A site that mixes hydrophobic side chains with charged groups and exposed loop backbone poses a chemical problem: a binder has to cover the nonpolar surface without stripping water from polar groups and leaving them unpaired. The site considered here lay on the alpha chain of tryptophan synthase. All structures and binding effects below, however reasonable they look, were computed rather than measured.

Target sequence: MSRLTELFNRKKERVLNVYCTAGFPEPDSTRPVLRALQAGGADLIELGMPYSDPLADGPVIQASGARALAGGMTIGRLLEQLAGFREEISVPVVLMGYLNPLLQYGFARFCKEAAALGIDGLIVPDIPMFEYEQEYKSIVEGAGLHFIFLVTPETTNDRVRKLDALSSGFLYAVSSSSITGAEKELAPTDDYLLRLKGLYLRNPVLVGFGIRDKASFDAACRHAQGAIIGSAYIQALEKGPDIETATHAFLDSVLGAGSPEGKERPDTALDASR

Starting binder sequence: MTEAEKWAKFAEKFLEKFKKKYEKKNPGKLKEKEKFIEEVKKLIEKKPDDDHDQLAILALILDIFVQ

Backbone model:
Amino acid sequence: MSRLTELFNRKKERVLNVYCTAGFPEPDSTRPVLRALQAGGADLIELGMPYSDPLADGPVIQASGARALAGGMTIGRLLEQLAGFREEISVPVVLMGYLNPLLQYGFARFCKEAAALGIDGLIVPDIPMFEYEQEYKSIVEGAGLHFIFLVTPETTNDRVRKLDALSSGFLYAVSSSSITGAEKELAPTDDYLLRLKGLYLRNPVLVGFGIRDKASFDAACRHAQGAIIGSAYIQALEKGPDIETATHAFLDSVLGAGSPEGKERPDTALDASR
Amino acid sequence: MTEAEKWAKFAEKFLEKFKKKYEKKNPGKLKEKEKFIEEVKKLIEKKPDDDHDQLAILALILDIFVQ
């Protein structure tokens, strides 16, 4: 049973997924951020991989290791930094990245190496559903990785069902404040989430929009299994003073003071150690 | 160049790629998508720096052209 499957079997609501960027705020920050997020109560972590050439269309020409290395982080360096990370990190970890850098690294090689390190799944938002099914699904599933698709308020019910059928782990429900024409930083739209709930999807749904604090996290959890926090955490890391302090304070503000969710153990395992 | 500017340039090329693929497979039908294409172009031009805004725009492009 995968770490993601076990998580959603054990925790049916209020799952907290936190997005972080590999090598942010510093090139060597990847492991410290993972540790801080787990210690602070994140239930799973989304780890963004670098893309050095956002203009790539087909083979990466100059998005090359030289610029990425000068800027600090590459896919290869990230995988090196993750060597042995499962000795200290037990929460599920999903990598998010873009197709062309993965092709340049070697897509099958990447999947095999990521799975061997203990990565649980992939989010590759620029792979079309049909292309995934034809070209990449057997590679991803053959390596033992989950693949997570995104849905939006504009995604039709029929298309949501197809994406759900091809996904495993969870579905990523996203929106854009620019698309809705309103500032949705405070709370998700109940109509959108209720529509997804009414489809009886096989995957749990995590909400990745408007989640910044306890109020927005609570609101997302009313109709979804949990939430994904992105830019608000990145902003907290920027303000400092350090990774551990910033992460602890941020997650406390989202989960409420006291016991971070996902860190508490059932007391049955501790009875012999009293 | 900022990371939001880099993303916007990527999104412009991503949109153009699927627009061309759609037109090739569906000759003469691209004009049925013109309203959606213009709205997506406006979204990209805002150069969003929020990760969820960025992800949502990419998903919209796929919804428009890759059913």

The binder was a helical miniprotein of 67 residues. Its third helix made most of the contacts, reaching from target strand residues such as Leu150 and Tyr172 across to Pro128 and Arg159. Its first helix laid phenylalanines against the target's loops. Each mutant was made from, and compared with, the current lead, initially this starting design.

The first mutant had isoleucine in place of Phe10, a first-helix residue that rested against target Tyr98 and Asp126. It was predicted to bind far worse. Ile10 kept no consistent contact with the target, suggesting that a shorter, branched side chain could not cover the surface reached by the ring.

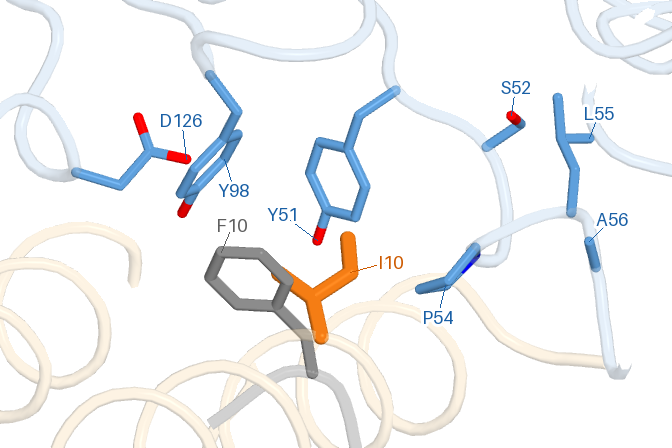
Isoleucine (orange) in place of binder Phe10 (gray), with target residues including Tyr98 and Asp126 in blue. These views use one predicted model apiece and draw its polar contacts as dashes; some don't hold up in repeat predictions, and the text doesn't count them.

Glutamine was tried in place of Trp7, which only grazed target Tyr51 and Tyr98 from the same helix. The predicted effect was strongly deleterious, and the mutant could not be placed reliably on the target. Such light contacts did not explain the loss; perhaps the ring helped to support the binder's own fold.

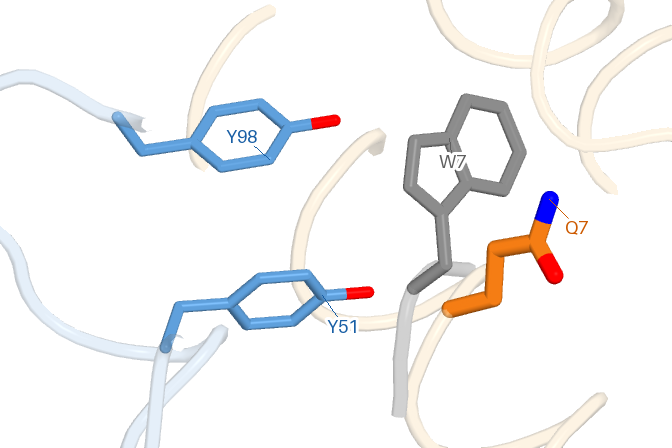
Glutamine in place of binder Trp7, overlaid on the lead's pose beside target Tyr51 and Tyr98.

Further along the first helix, tyrosine went in place of Phe14, which lay against target Asp126. Predicted binding was far worse, again with no dependable bound arrangement. Tyrosine adds only a hydroxyl, so this position may have lacked either room or a hydrogen-bond partner for it.

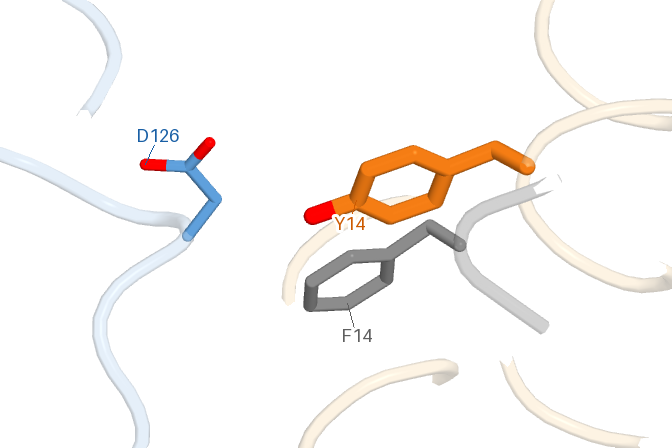
Tyrosine in place of binder Phe14, with target Asp126.

At the end of the third helix, glutamate was put in place of Val66. The valine touched target Pro128 and hydrogen-bonded through its backbone to Arg159. This mutation was predicted to be beneficial, and the mutant became the current lead. Glu66 fitted against target Pro128, Met129, Phe130 and Arg159, hydrogen-bonded to the backbone of Met129 and Phe130, and formed a salt bridge with Arg159. Binder Gln67 also gained hydrogen bonds to target Thr156. A polar side chain probably suited these backbone amides and the nearby charge better than a hydrocarbon did.

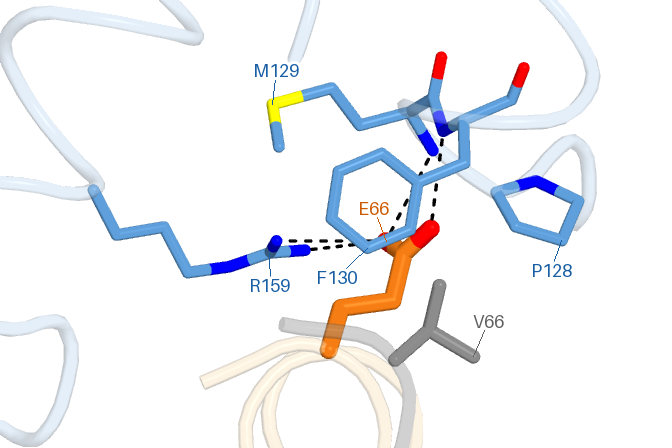
Glutamate in place of binder Val66, with target Pro128, Met129, Phe130 and Arg159.

The next mutant carried lysine in place of Leu58, a third-helix residue in light contact with target Tyr98. It was predicted to bind much worse. Lys58 hydrogen-bonded to target Tyr98 and the backbone of target Ala56, while binder Gln54 reached target Gly58. These contacts probably failed to repay the cost of partly burying a charge.

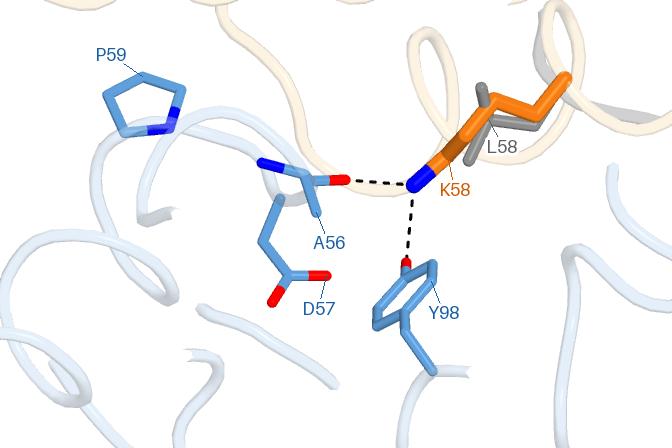
Lysine in place of binder Leu58, with target Ala56, Asp57, Pro59 and Tyr98.

Phenylalanine was then tried in place of Trp7, which in the current lead brushed target Gly58, Pro59 and Val60. The mutation was predicted to be neutral and was not kept. Phe7 settled against target Ala56, and binder His52 and Asp63 gained hydrogen bonds to the target's backbone. Set beside the glutamine result, this suggested that a hydrophobic ring mattered more than tryptophan in particular.

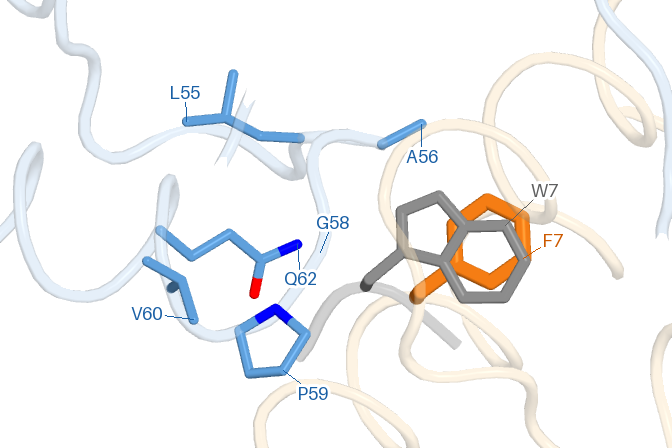
Phenylalanine in place of binder Trp7, near target Ala56, Gly58, Pro59 and Val60.

In the third helix, phenylalanine went in place of Leu62, which sat against target Pro128. The mutant was predicted to bind worse. The ring touched target Asp126 and Ile127 as well as Pro128, but binder Leu55 lost contact with target Met96. Extra bulk here may have disturbed the seating of the helix elsewhere.

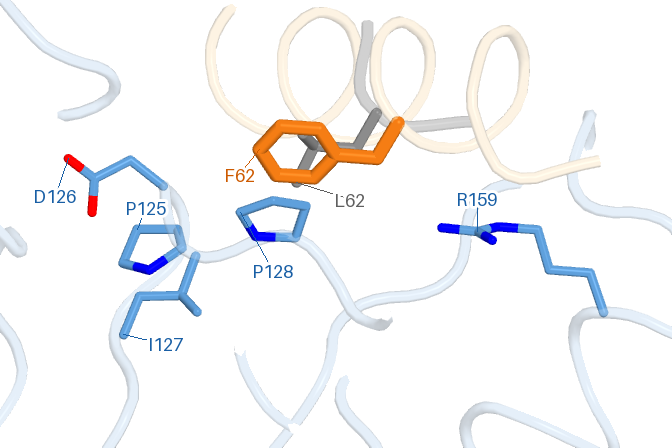
Phenylalanine in place of binder Leu62, near target Asp126, Ile127 and Pro128.

Alanine in place of Leu62 put a smaller side chain at the same contact with target Pro128. This too was predicted to be deleterious. Ala62 only skimmed target Arg159, and the binder shifted, gaining some contacts elsewhere. With both larger and smaller replacements disfavored, leucine seemed well matched to the space.

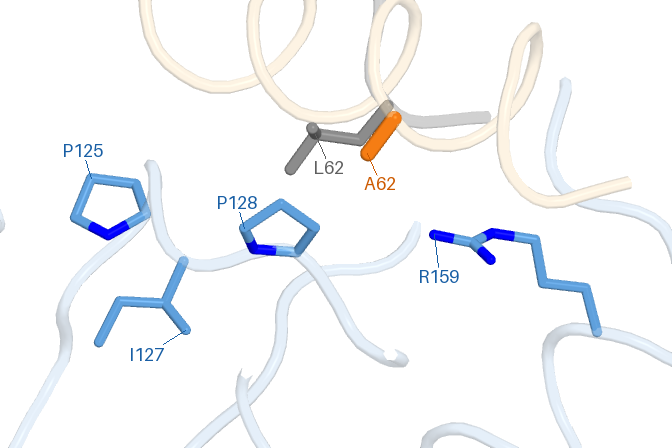
Alanine in place of binder Leu62, near target Pro128 and Arg159.

Another mutant had phenylalanine in place of Glu66, the residue that engaged target Arg159 and the stretch from Pro128 to Phe130. Predicted binding fell sharply. Like the original valine, Phe66 only touched Pro128 and hydrogen-bonded through its backbone to Arg159. The likely difficulty was a large nonpolar ring facing polar groups that it could not satisfy.

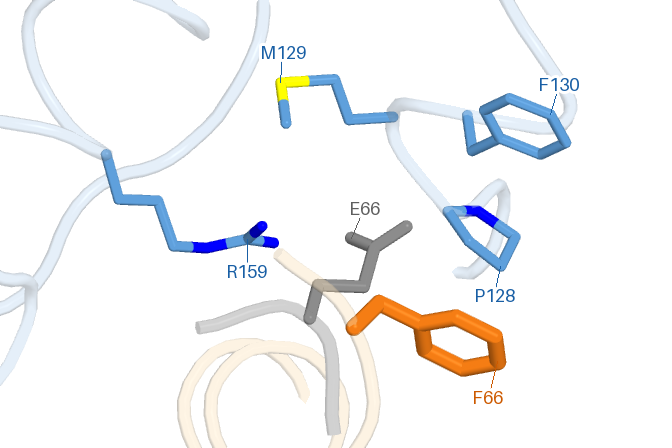
Phenylalanine in place of binder Glu66, with target Pro128, Met129, Phe130 and Arg159.

Asparagine in place of Glu66 substituted a shorter, uncharged side chain for the one bonded to target Met129, Phe130 and Arg159. The mutant was predicted to bind about equally well, and glutamate stayed. Asn66 made only faint contact with target Phe130 and Arg159, and binder Gln67 let go of target Thr156. However, the binder moved, bringing its Phe10, Asp50 and Leu55 to target Asp126, Ser231 and Tyr172, respectively. Those gains may have compensated; the salt bridge at position 66 was apparently dispensable.

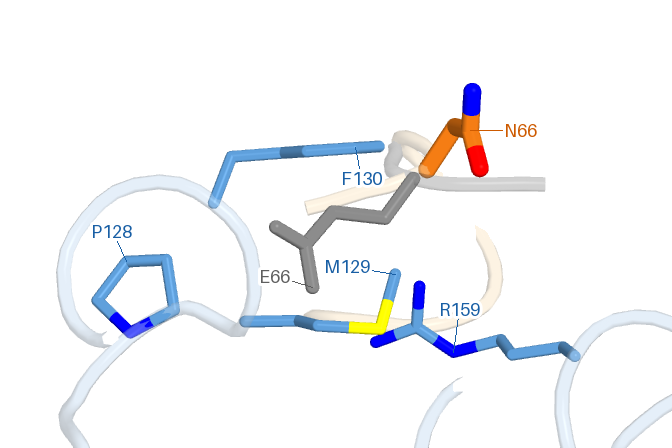
Asparagine in place of binder Glu66, with target Pro128, Met129, Phe130 and Arg159.

Back in the first helix, tyrosine was put in place of Lys6, which scarcely reached target Gly58. The mutant was predicted to bind better and became the current lead, retaining Glu66. Tyr6 itself only grazed target Ala63, which did not explain the gain. The effect may have been indirect: the binder shifted, its Asp50 hydrogen-bonded to target Ser231, and its His52 exchanged contact with target Val174 for Ile228 and a hydrogen bond to the Gly208 backbone.

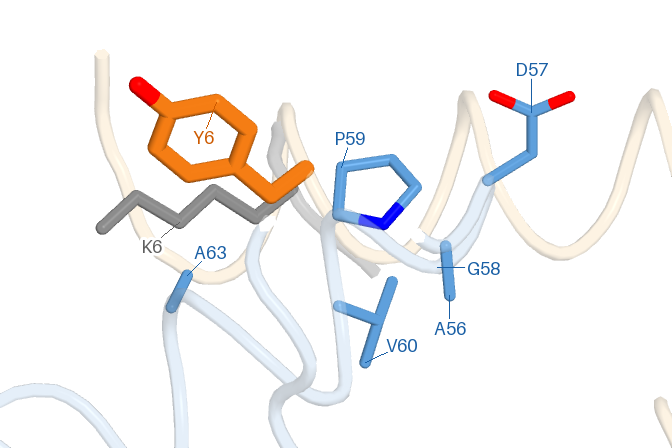
Tyrosine in place of binder Lys6, near target Gly58 and Ala63.

Glutamate was next tried in place of Tyr6, at that glancing contact with target Ala63. The prediction was for worse binding. Glu6 brushed target Pro54, and binder Lys21 gained a salt bridge with target Glu131. The contacts again offered no clear reason for the preference for tyrosine.

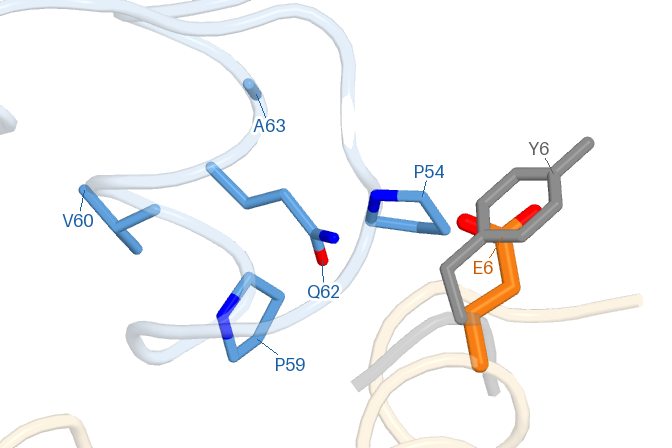
Glutamate in place of binder Tyr6, near target Pro54 and Ala63.

Aspartate in place of Glu66 shortened by one methylene the acid bonded to target Met129, Phe130 and Arg159. This mutation was predicted to be deleterious. Asp66 kept the salt bridge and the bond to the Met129 backbone but lost Phe130, and binder His52 lost its hydrogen bond to target Gly208. Given that uncharged asparagine was tolerated, a charge here may have paid off only with enough reach to satisfy it fully.

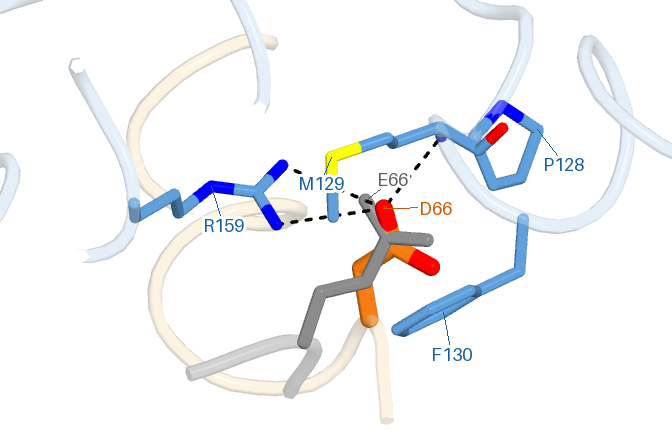
Aspartate in place of binder Glu66, with target Pro128, Met129, Phe130 and Arg159.

At the start of the third helix, isoleucine went in place of Asp51, which in the current lead lightly touched target Tyr19. Predicted binding improved, and this mutant, still carrying Tyr6 and Glu66, became the current lead. Ile51 nestled against target Tyr19, Met96 and Gly230, with its backbone hydrogen-bonded to Ser231, and binder Leu58 gained contact with target Pro125. These largely nonpolar surroundings probably suited a hydrocarbon better than a carboxylate, which is costly to remove from water.

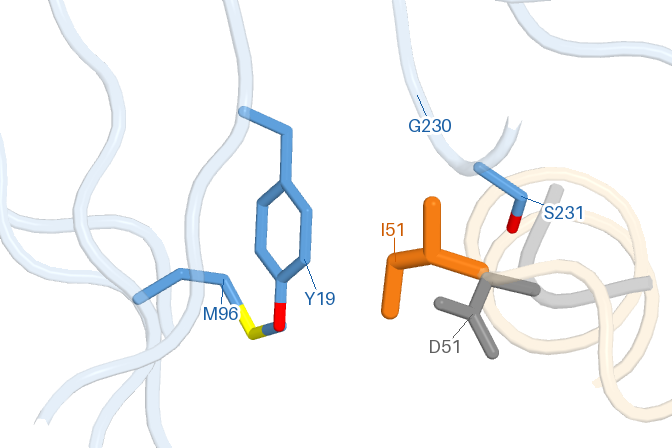
Isoleucine in place of binder Asp51, with target Tyr19, Met96, Gly230 and Ser231.

Isoleucine was also tried in place of the binder's nearby Asp53, by then in only marginal contact with target Ser175. The predicted effect was neutral, and aspartate was retained. Ile53 just reached target Ser176, while binder Leu55 lost contact with target Met96. This serine-rich loop seemingly offered little nonpolar surface to bury.

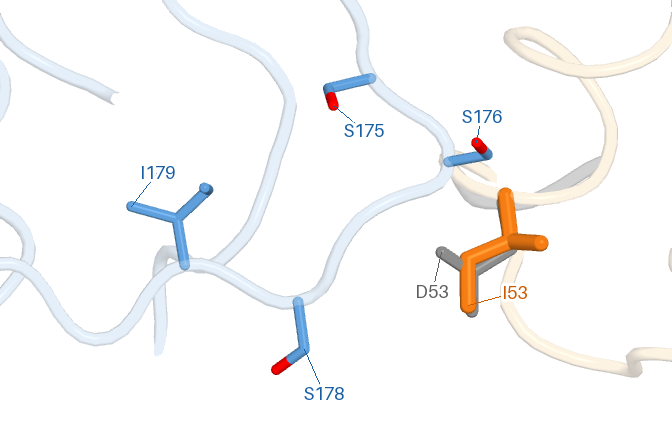
Isoleucine in place of binder Asp53, with target Ser175, Ser176, Ser178 and Ile179.

Tyrosine in place of Phe18 added a hydroxyl to a first-helix ring that rested on target Pro128. Predicted binding was essentially unchanged, so the mutation was not carried forward. Tyr18 kept that contact and hydrogen-bonded to target Glu131, which also paired with binder Lys21, but binder Leu55 lost target Met96. The new polar bonds may have done little more than replace bonds to water.

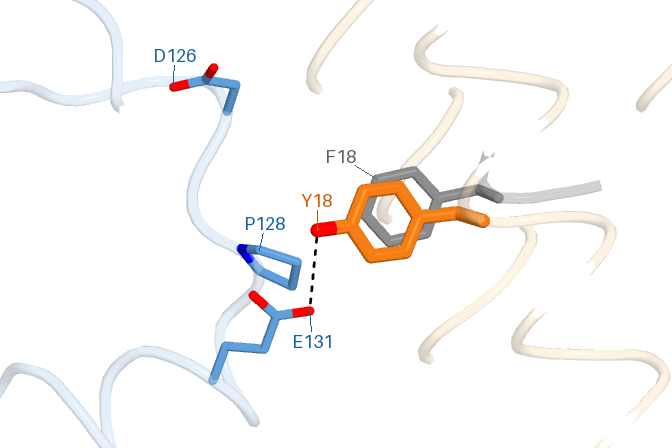
Tyrosine in place of binder Phe18, with target Asp126, Pro128 and Glu131.

The best design overall combined tyrosine in place of Lys6, isoleucine in place of Asp51 and glutamate in place of Val66. It was predicted to bind far better than the starting design, with a confidently modelled interface.

Final binder sequence: MTEAEYWAKFAEKFLEKFKKKYEKKNPGKLKEKEKFIEEVKKLIEKKPDDIHDQLAILALILDIFEQ

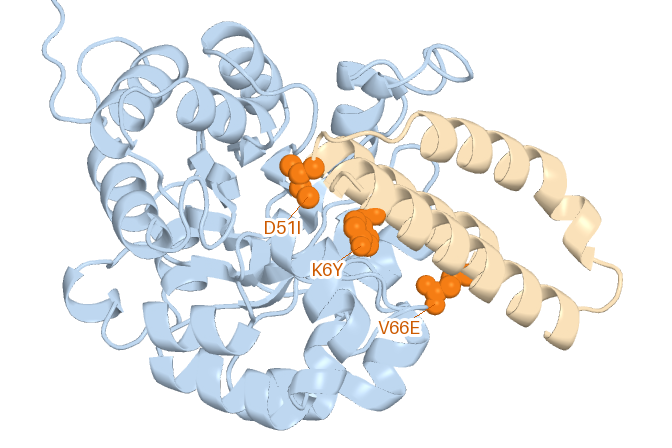
The final complex, with the target pale blue, the binder pale orange and the side chains that differ from the start as orange spheres.

The predictions favored a third helix with a hydrophobic face and well-placed polar groups. Binder Ile51 and Leu55 covered the target's strands around Met96, Leu58 met target Tyr98 and Pro125, and the medium-sized Leu62 fitted target Pro128. Position 66 did well with glutamate, long enough to reach target Arg159 and the backbone of Met129 and Phe130, although asparagine was comparable. Binder Asp50, His52, Asp63 and Gln67 supplied further hydrogen bonds but, like Leu55, were never varied. On the first helix, the predictions favored aromatic rings: tyrosine at 6, tryptophan or phenylalanine at 7, phenylalanine at 10 and 14, and phenylalanine or tyrosine at 18.

The predictions argued against giving up the rings at binder positions 6, 7 and 10, adding a hydroxyl at 14, placing aspartate at 51 or lysine at 58, making 62 much larger or smaller, and using a hydrophobic residue or a shorter acid at 66. Additional contacts alone did not ensure better predicted binding; side chains also had to suit the size and polarity of their surroundings.